# Side-chain swaps in a minibinder against a PqqD family protein

The target was a PqqD family protein from Candidatus Competibacteraceae bacterium, possibly a single domain of it.

Target sequence: MNAVYKRQDRVVTREIAGEVLLVPIHGDVADMNYLFMLNPVSAHIWQRLDGATPVSAIVESVCETFEVDPTQAEQDTSAFLDDLLSSNLLTRVEP

Starting minibinder: SKKEMKELKEEFKEAAREFMKKFGFSVEDADFDFSLRARDNNITVIELPSPIKKFFLFLIDNGSKAELEKLVRILRRIVKVLREMEDDDDDDDD

Co-folded model of the target and the binder:
């Protein structure tokens, strides 16, 4: 997968008490009444959605950082990206 | 359990009211409903009423770390209970 994604600009990311939270600031990005909590793998992926790192490199990083086989890592990353897109937290960077 | 979830939600609301009062925010007793949904293992979606979310953002920008940490620790406990309820076949707790 060569796709590249970038976190939406209007989302505050904070690590608080060991939890990673995403807090949308404006209605352009997800419902303003929502906040999101990420598990450690998802937090790892989120931090790498920087508009430059392809998904394939992110999946490789997940495999290296966590004890997850490549097929599971790809499935988990894809599911998480779908969640972020459906919540308007992420945008695809066009080549 | 549903009882544990209700107790934790009330604990969050009481802590939030205490901190809102401390920082001079208006607190209404009506309808501090919030809901949580686990979409999958990766992400939990928490809907907070607008005044509570606005206060949470205020704490992030201006806040004492202690207040934020307390609220987030309660949210973590709520998420843990939520995920236990989703994974079990036992809904006999209530």
């Amino acid at each position: 997968m060569n796709a590249v994604y970038k976190r939406q600009d209007r989302v505050v990311t904070r690590e608080i008490a060991g939890e990673v939270l995403l807090v949308p600031i404006h209605g352009d990005v997800a419902d303003m009444n929502y906040l999101f909590m990420l598990n450690p793998v998802s937090a790892h992926i989120w931090q790498r959605l920087d508009g430059a790192t392809p998904v394939s490199a992110i999946v490789e990083s997940v495999c290296e950082t966590f004890e997850v086989d490549p097929t599971q890592a790809e499935q988990d990353t894809s599911a998480f990206l779908d969640d972020l897109l459906s919540s308007n937290l992420l945008t695809r960077v066009e080549p | 359990s549903k009882k544990e979830m209700k107790e934790l939600k009330e604990e969050f609301k009481e802590a939030a009211r205490e901190f809102m009062k401390k920082f001079g925010f208006s607190v209404e007793d009506a309808d501090f409903d919030f809901s949580l949904r686990a979409r999958d293992n990766n992400i939990t979606v928490i809907e907070l009423p607008s005044p509570i979310k606005k206060f949470f953002l205020f704490l992030i920008d201006n806040g004492s770390k202690a207040e934020l940490e307390k609220l987030v620790r309660i949210l973590r406990r709520i998420v843990k209970v939520l995920r236990e309820m989703e994974d079990d076949d036992d809904d006999d707790d209530d």

All structures and binding effects here are model predictions, and experiments might show something different.

## Round 1: Binder position 42

The loop swap p.Asn42Gly was predicted to improve binding and became the current lead. Glycine kept the backbone hydrogen bond to target Asn39 but gave up asparagine's contacts with target Ser42 and Phe80. Binder Asn41 now bonded to target Ser42 and Asp83, binder Asp40 no longer sat near the like-charged Asp83, and binder Arg39 lost its bonds to target Ser86 and Ser87. Glycine's flexibility may have let the loop settle more comfortably.

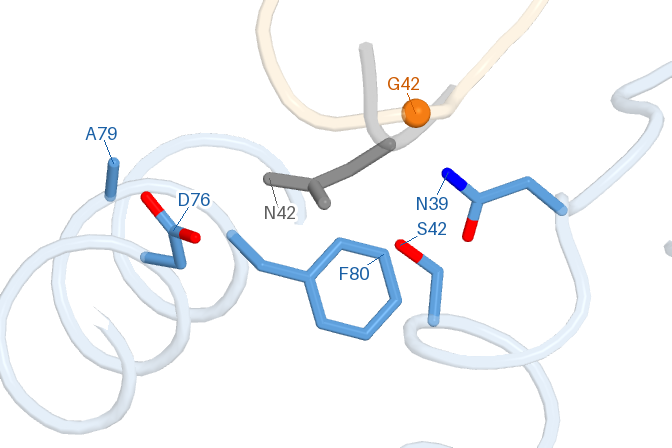
The p.Asn42Gly site with target Asn39, Ser42 and Phe80, showing the old side chain in gray, the new in orange and target residues in blue. Here and below, any dashes link polar atoms that lie close in one sampled model; the text goes by what most predictions agree on, which may be fewer bonds.

## Round 2: Binder position 39

With p.Arg39Lys, in the first strand, the ranking was essentially unchanged, so the current lead stayed. Lysine preserved arginine's salt bridge to target Asp83, though not its packing against that residue. Either positive side chain appeared to serve.

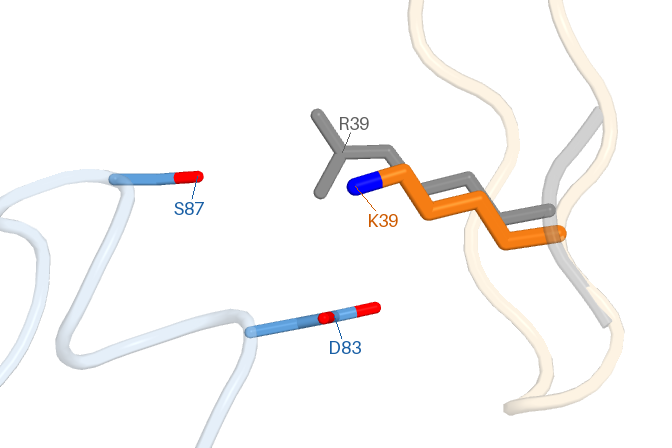
The p.Arg39Lys swap beside target Asp83 and Ser87.

## Round 3: Binder position 44

The swap p.Thr44Val made no real difference to predicted binding and was not kept. This second-strand residue paired with target Met37 through its backbone, as did the similarly shaped valine. The threonine hydroxyl seemed dispensable.

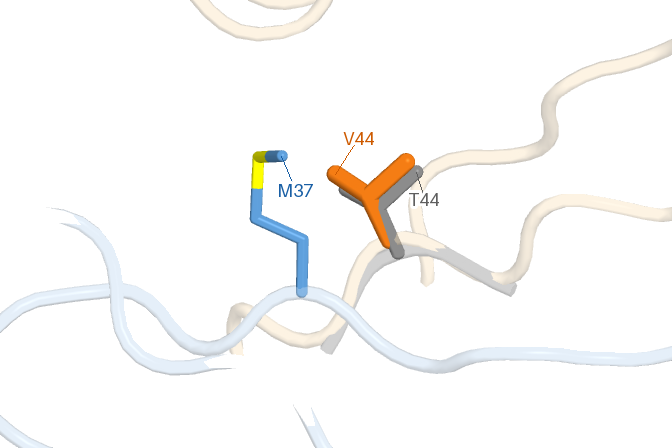
The p.Thr44Val swap beside target Met37.

## Round 4: Binder position 45

Next, p.Val45Ile ranked level with the current lead and was set aside. Both side chains rested on target Tyr34 and Phe36, so the extra carbon found no new partner. Elsewhere, packing lapsed between binder Arg39 and target Asp83, and between binder Phe56 and target Leu21.

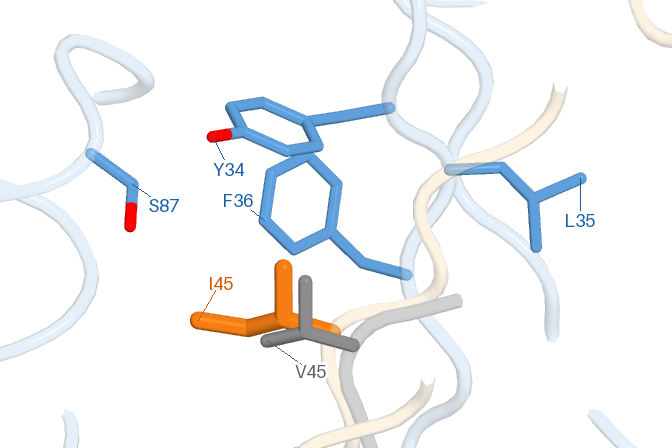
The p.Val45Ile swap with target Tyr34 and Phe36.

## Round 5: Binder position 43

Predicted binding held steady with p.Ile43Leu, which was not adopted. From the second strand, isoleucine touched target Phe36, Leu38, Phe80 and Asp83, while leucine reached only the phenylalanines. This largely hydrophobic patch apparently tolerated a change of shape.

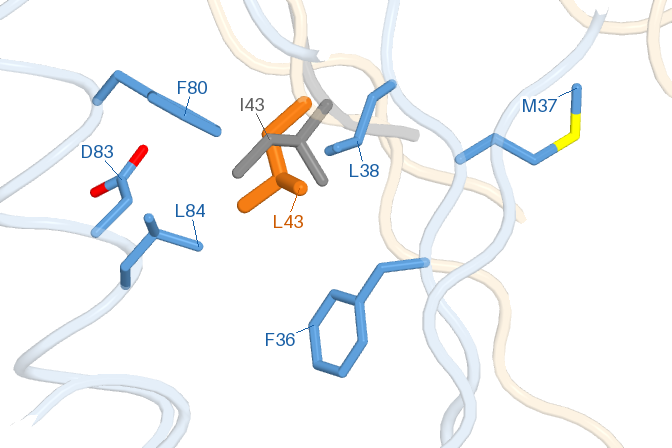
The p.Ile43Leu swap among target Phe36, Leu38, Phe80 and Asp83.

## Round 6: Binder position 44

The swap p.Thr44Gly was predicted to destabilize the complex and was dropped. Backbone pairing with target Met37 survived, but the backbone bond to target Asn39 shifted from binder Gly42 to Asn41. Threonine and valine both favor a strand conformation, so flexible glycine may have loosened the strand and its adjoining loop.

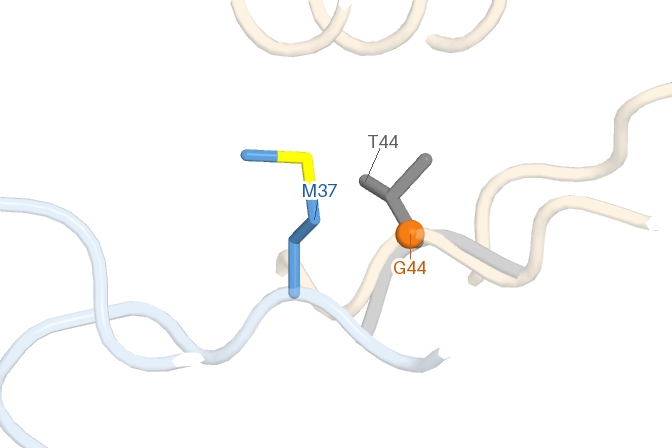
The p.Thr44Gly swap beside target Met37.

## Round 7: Binder position 72

In the third helix, p.Val72Phe gave a poorer predicted binder, leaving the current lead in place. The ring kept valine's contacts with target Ile16, Glu19 and Leu21 and also reached Met37, but binder Leu68 lost touch with target Ile16. The added bulk may have displaced neighboring packing.

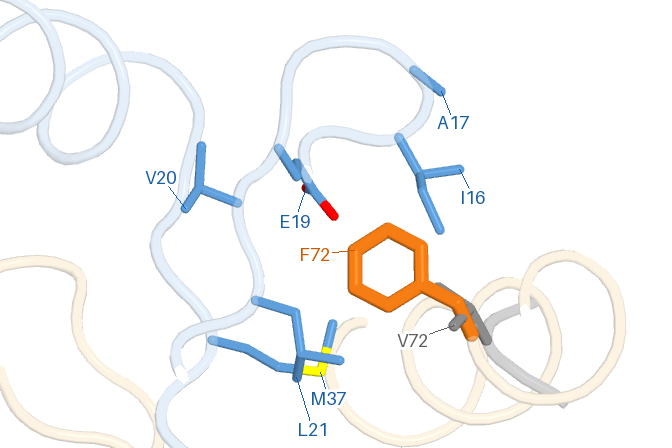
The p.Val72Phe swap with target Ile16, Glu19, Leu21 and Met37.

## Round 8: Binder positions 39, 53, 56 and 72

The combination p.Arg39Lys/p.Lys53Phe/p.Phe56Tyr/p.Val72Ile ranked far worse and was discarded. Lys39 made only glancing contact with target Asp83, without the salt bridge. In the second helix, Phe53 lay against target Asn33 and Leu35, forfeiting lysine's hydrogen bonds to the backbone of target Pro24, Asp31, Met32 and Tyr34. Tyr56 touched target Leu35 instead of Leu21, while Ile72 kept valine's partners. No single swap could be blamed.

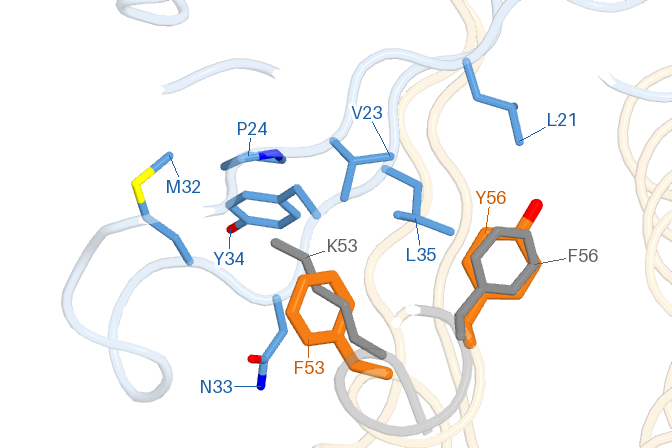
The p.Lys53Phe and p.Phe56Tyr swaps near target Leu21, Pro24, Asn33 and Leu35.

## Round 9: Binder positions 39, 43, 53 and 60

The set p.Arg39Lys/p.Ile43Met/p.Lys53Phe/p.Ile60Leu was predicted to stabilize the complex, and all four swaps entered the current lead. Lys39 leaned on target Asp83 without a salt bridge, and Met43 retained isoleucine's partners. Phe53 again traded backbone hydrogen bonds for packing on target Asn33 and Leu35. In the same helix, Leu60 contacted target Val23 rather than Arg14, while binder Leu57 let go of Val23.

Hydrophobic packing may have compensated for the lost bonds, but no swap could be credited alone. Since Lys39 and Phe53 also appeared in round 8, the accompanying swaps evidently decided the difference.

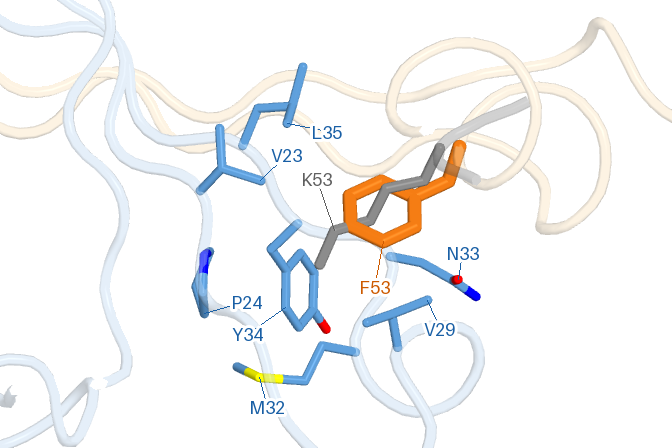
The p.Lys53Phe swap with target Pro24, Met32, Asn33, Tyr34 and Leu35.

## Round 10: Binder position 40

A better predicted binder came from p.Asp40Gly, which was carried forward. The loop aspartate had no stable target contact, and glycine only grazed target Asp83. However, binder Lys39 gained hydrogen bonds to target Ser86 and Ser87, and binder Gly42 took over from Asn41 in bonding to target Ser42. Added flexibility, or less negative charge near Asp83, could explain the gain.

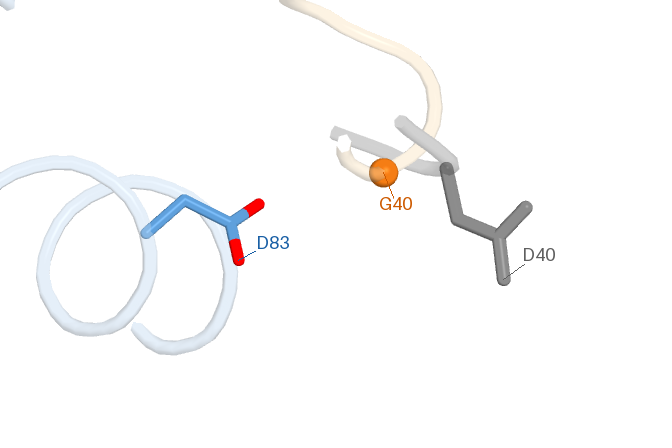
The p.Asp40Gly swap near target Asp83.

## Round 11: Binder position 47

The second-strand swap p.Glu47Ala left the ranking much as it was and was not retained. Alanine touched target Tyr34 just as glutamate had, suggesting that the carboxylate contributed little.

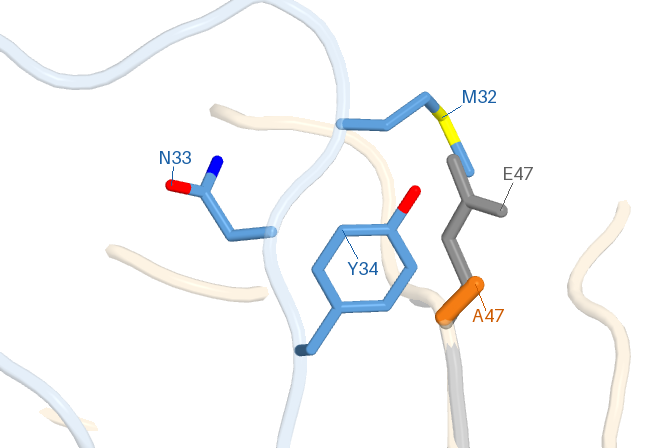
The p.Glu47Ala swap near target Met32, Asn33 and Tyr34.

## Round 12: Binder positions 47, 48, 69 and 73

Together, p.Glu47Gln/p.Leu48Gln/p.Glu69Ile/p.Arg73Asn were predicted to impair binding, so none was kept. Gln47 still met target Tyr34, and Ile69 still met target Ala17, which Asn73 only brushed. Gln48 held the backbone pairing with target Asn33 but lost leucine's packing on Leu35, and binder Val72 lost target Leu21. Making position 48 polar was a plausible cost, though it was not tested alone.

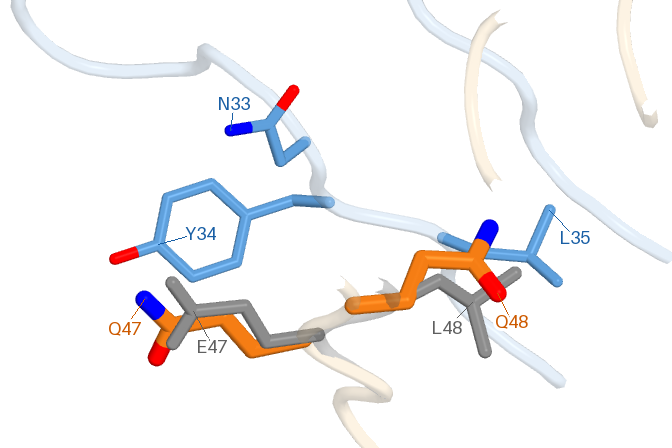
The p.Glu47Gln and p.Leu48Gln swaps along target Asn33, Tyr34 and Leu35.

## Round 13: Binder position 39

The design with p.Lys39Tyr ranked worse and did not replace the current lead. Tyrosine rested on target Asp83 but lacked lysine's hydrogen bonds to Ser86 and Ser87, and binder Ile46 lost contact with target Leu35. This acidic, polar site seemed to prefer a flexible positive side chain, consistent with the tie between arginine and lysine.

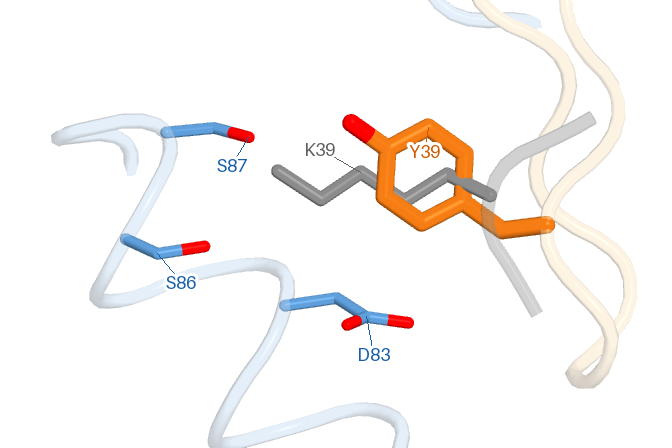
The p.Lys39Tyr swap with target Asp83, Ser86 and Ser87.

## Round 14: Binder position 69

Predicted binding was little affected by p.Glu69Ala, and glutamate stayed. Its third-helix contact with target Ala17 became a faint touch on Ile16 and Ala17. Binder Arg73 also lost target Ala17, and binder Ile46 lost target Met37. These contacts apparently carried little weight here.

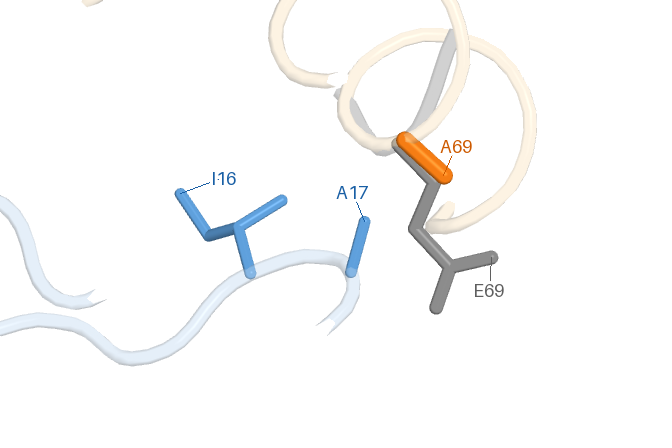
The p.Glu69Ala swap beside target Ile16 and Ala17.

## Round 15: Binder position 47

The swap p.Glu47Asp tied with the current lead and was passed over. The shorter acid still lay against target Tyr34, so side-chain length seemed to matter as little as charge had.

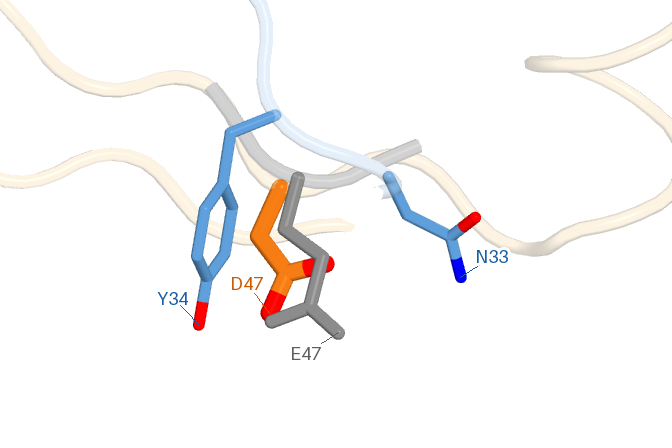
The p.Glu47Asp swap beside target Asn33 and Tyr34.

## Round 16: Binder positions 42, 48, 69 and 73

The group p.Gly42Arg/p.Leu48Thr/p.Glu69Asp/p.Arg73Pro was predicted to destabilize the complex greatly and was rejected. Arg42 kept glycine's backbone bonds, adding packing on target Ala79 and Phe80 and a salt bridge to Asp83. Thr48 lost target Leu35, Asp69 scarcely reached target Ala17, and Pro73 still touched it. Proline may have disrupted the third helix, and the loop may have missed its glycine, but the causes could not be separated. The new contacts did not rescue the design.

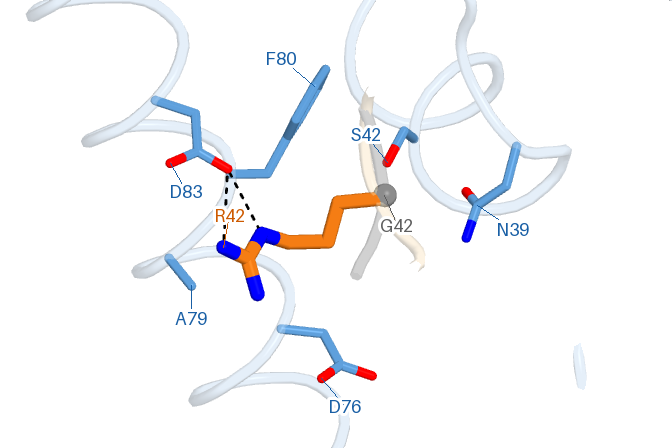
The p.Gly42Arg swap with target Asn39, Ser42, Ala79, Phe80 and Asp83.

## Round 17: Binder position 32

The loop swap p.Phe32Leu ranked better and joined the current lead. Neither side chain made lasting contact with the target, so direct contacts did not explain the result. Binder Pro49 newly packed against target Met32, and binder Ser50 formed a backbone hydrogen bond with target Asp31, perhaps through a small adjustment of the binder's fold.

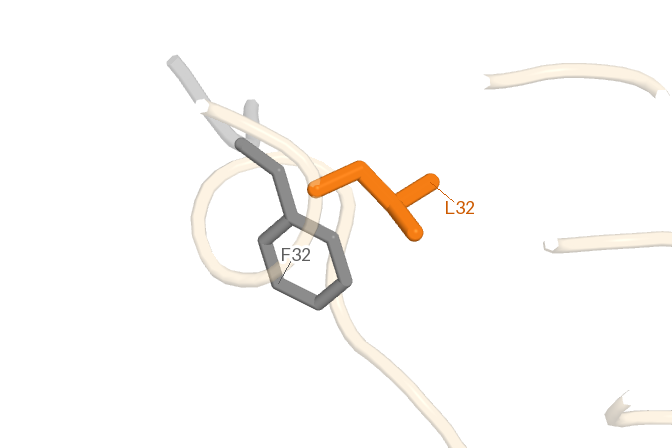
The p.Phe32Leu swap, with no target residue near enough to be drawn.

## Round 18: Binder position 47

Predicted binding stayed about the same with p.Glu47Val, and the current lead stood. Glutamate by now packed against target Met32 and Tyr34 and hydrogen-bonded to Tyr34. Valine kept the packing without that bond, again suggesting a permissive position.

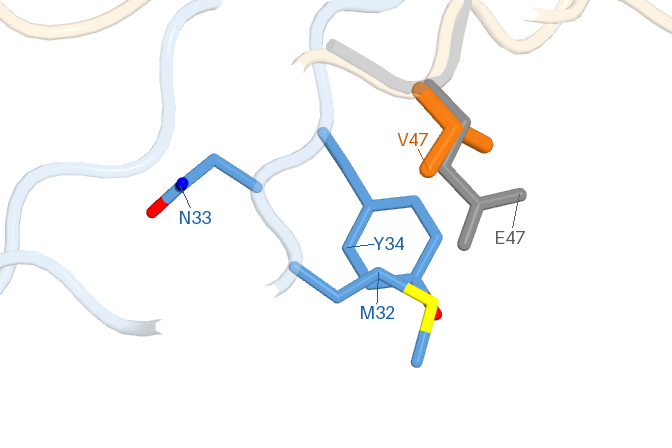
The p.Glu47Val swap with target Met32 and Tyr34.

## Round 19: Binder positions 44, 47, 57 and 72

The combination p.Thr44Phe/p.Glu47Ala/p.Leu57Met/p.Val72Lys was a far poorer predicted binder and was not kept. Phe44 preserved backbone pairing with target Met37, Ala47 retained only packing on target Tyr34, and Met57 touched target Val23 instead of Ile25. Lys72 contacted target Ile16 and Ala17 but lost Glu19 and Leu21. A long, charged side chain probably suited that partly hydrophobic site poorly, although the other swaps may have contributed.

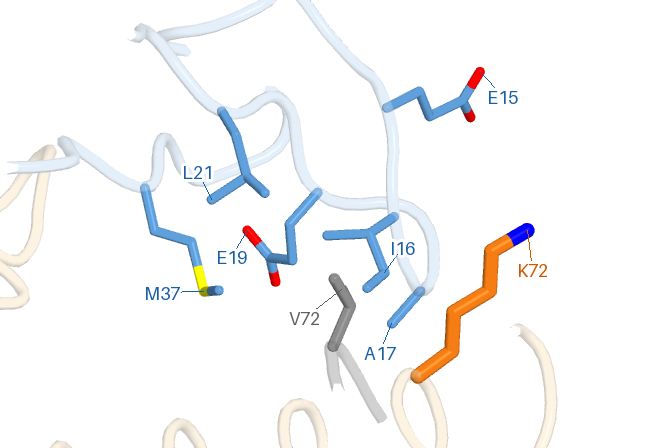
The p.Val72Lys swap among target Ile16, Ala17, Glu19 and Leu21.

## The best design and what the target favored

The round 17 design was the best overall, ranking far better than the start, with a confidently predicted interface. It carried p.Phe32Leu/p.Arg39Lys/p.Asp40Gly/p.Asn42Gly/p.Ile43Met/p.Lys53Phe/p.Ile60Leu.

Final minibinder: SKKEMKELKEEFKEAAREFMKKFGFSVEDADLDFSLRAKGNGMTVIELPSPIFKFFLFLLDNGSKAELEKLVRILRRIVKVLREMEDDDDDDDD

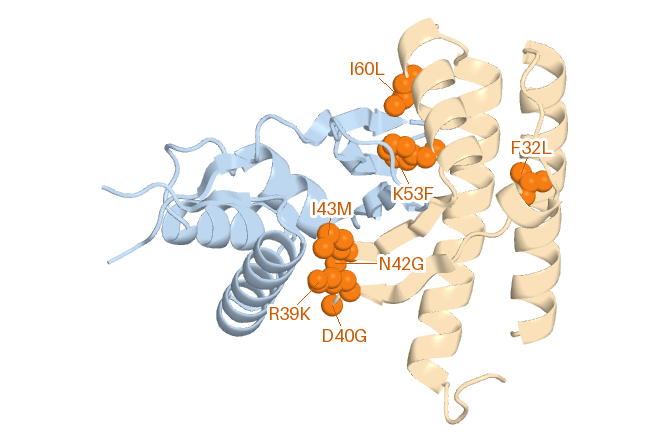
The final complex, with the target in pale blue, the binder in pale orange and side chains that differ from the start as orange spheres.

The predictions favored a binder strand paired with the target's own, through backbone bonds from binder positions 44, 46 and 48 to target Met37, Leu35 and Asn33. Threonine or valine suited position 44. Hydrophobic side chains covered the adjacent surface: binder Met43 on target Phe36, Leu38, Phe80 and Leu84, binder Val45 on target Tyr34 and Phe36, and binder Ile46, Leu48, Phe53 and Phe56 around target Leu35.

At one end of the strand, the predictions favored glycines at binder positions 40 and 42, with lysine or arginine at 39 facing target Asp83. In the third helix, compact Val72 fitted against target Ile16 and Leu21, beside an untested salt bridge from binder Arg76 to target Glu19. Away from the interface, leucine was preferred to phenylalanine at binder position 32, while positions 47 and 69 tolerated the single swaps tried.

The predictions argued against tyrosine at binder position 39, glycine at 44 and phenylalanine at 72. Polar residues at 48, lysine at 72 and proline at 73 also looked best avoided, with less certainty because they appeared only alongside other swaps.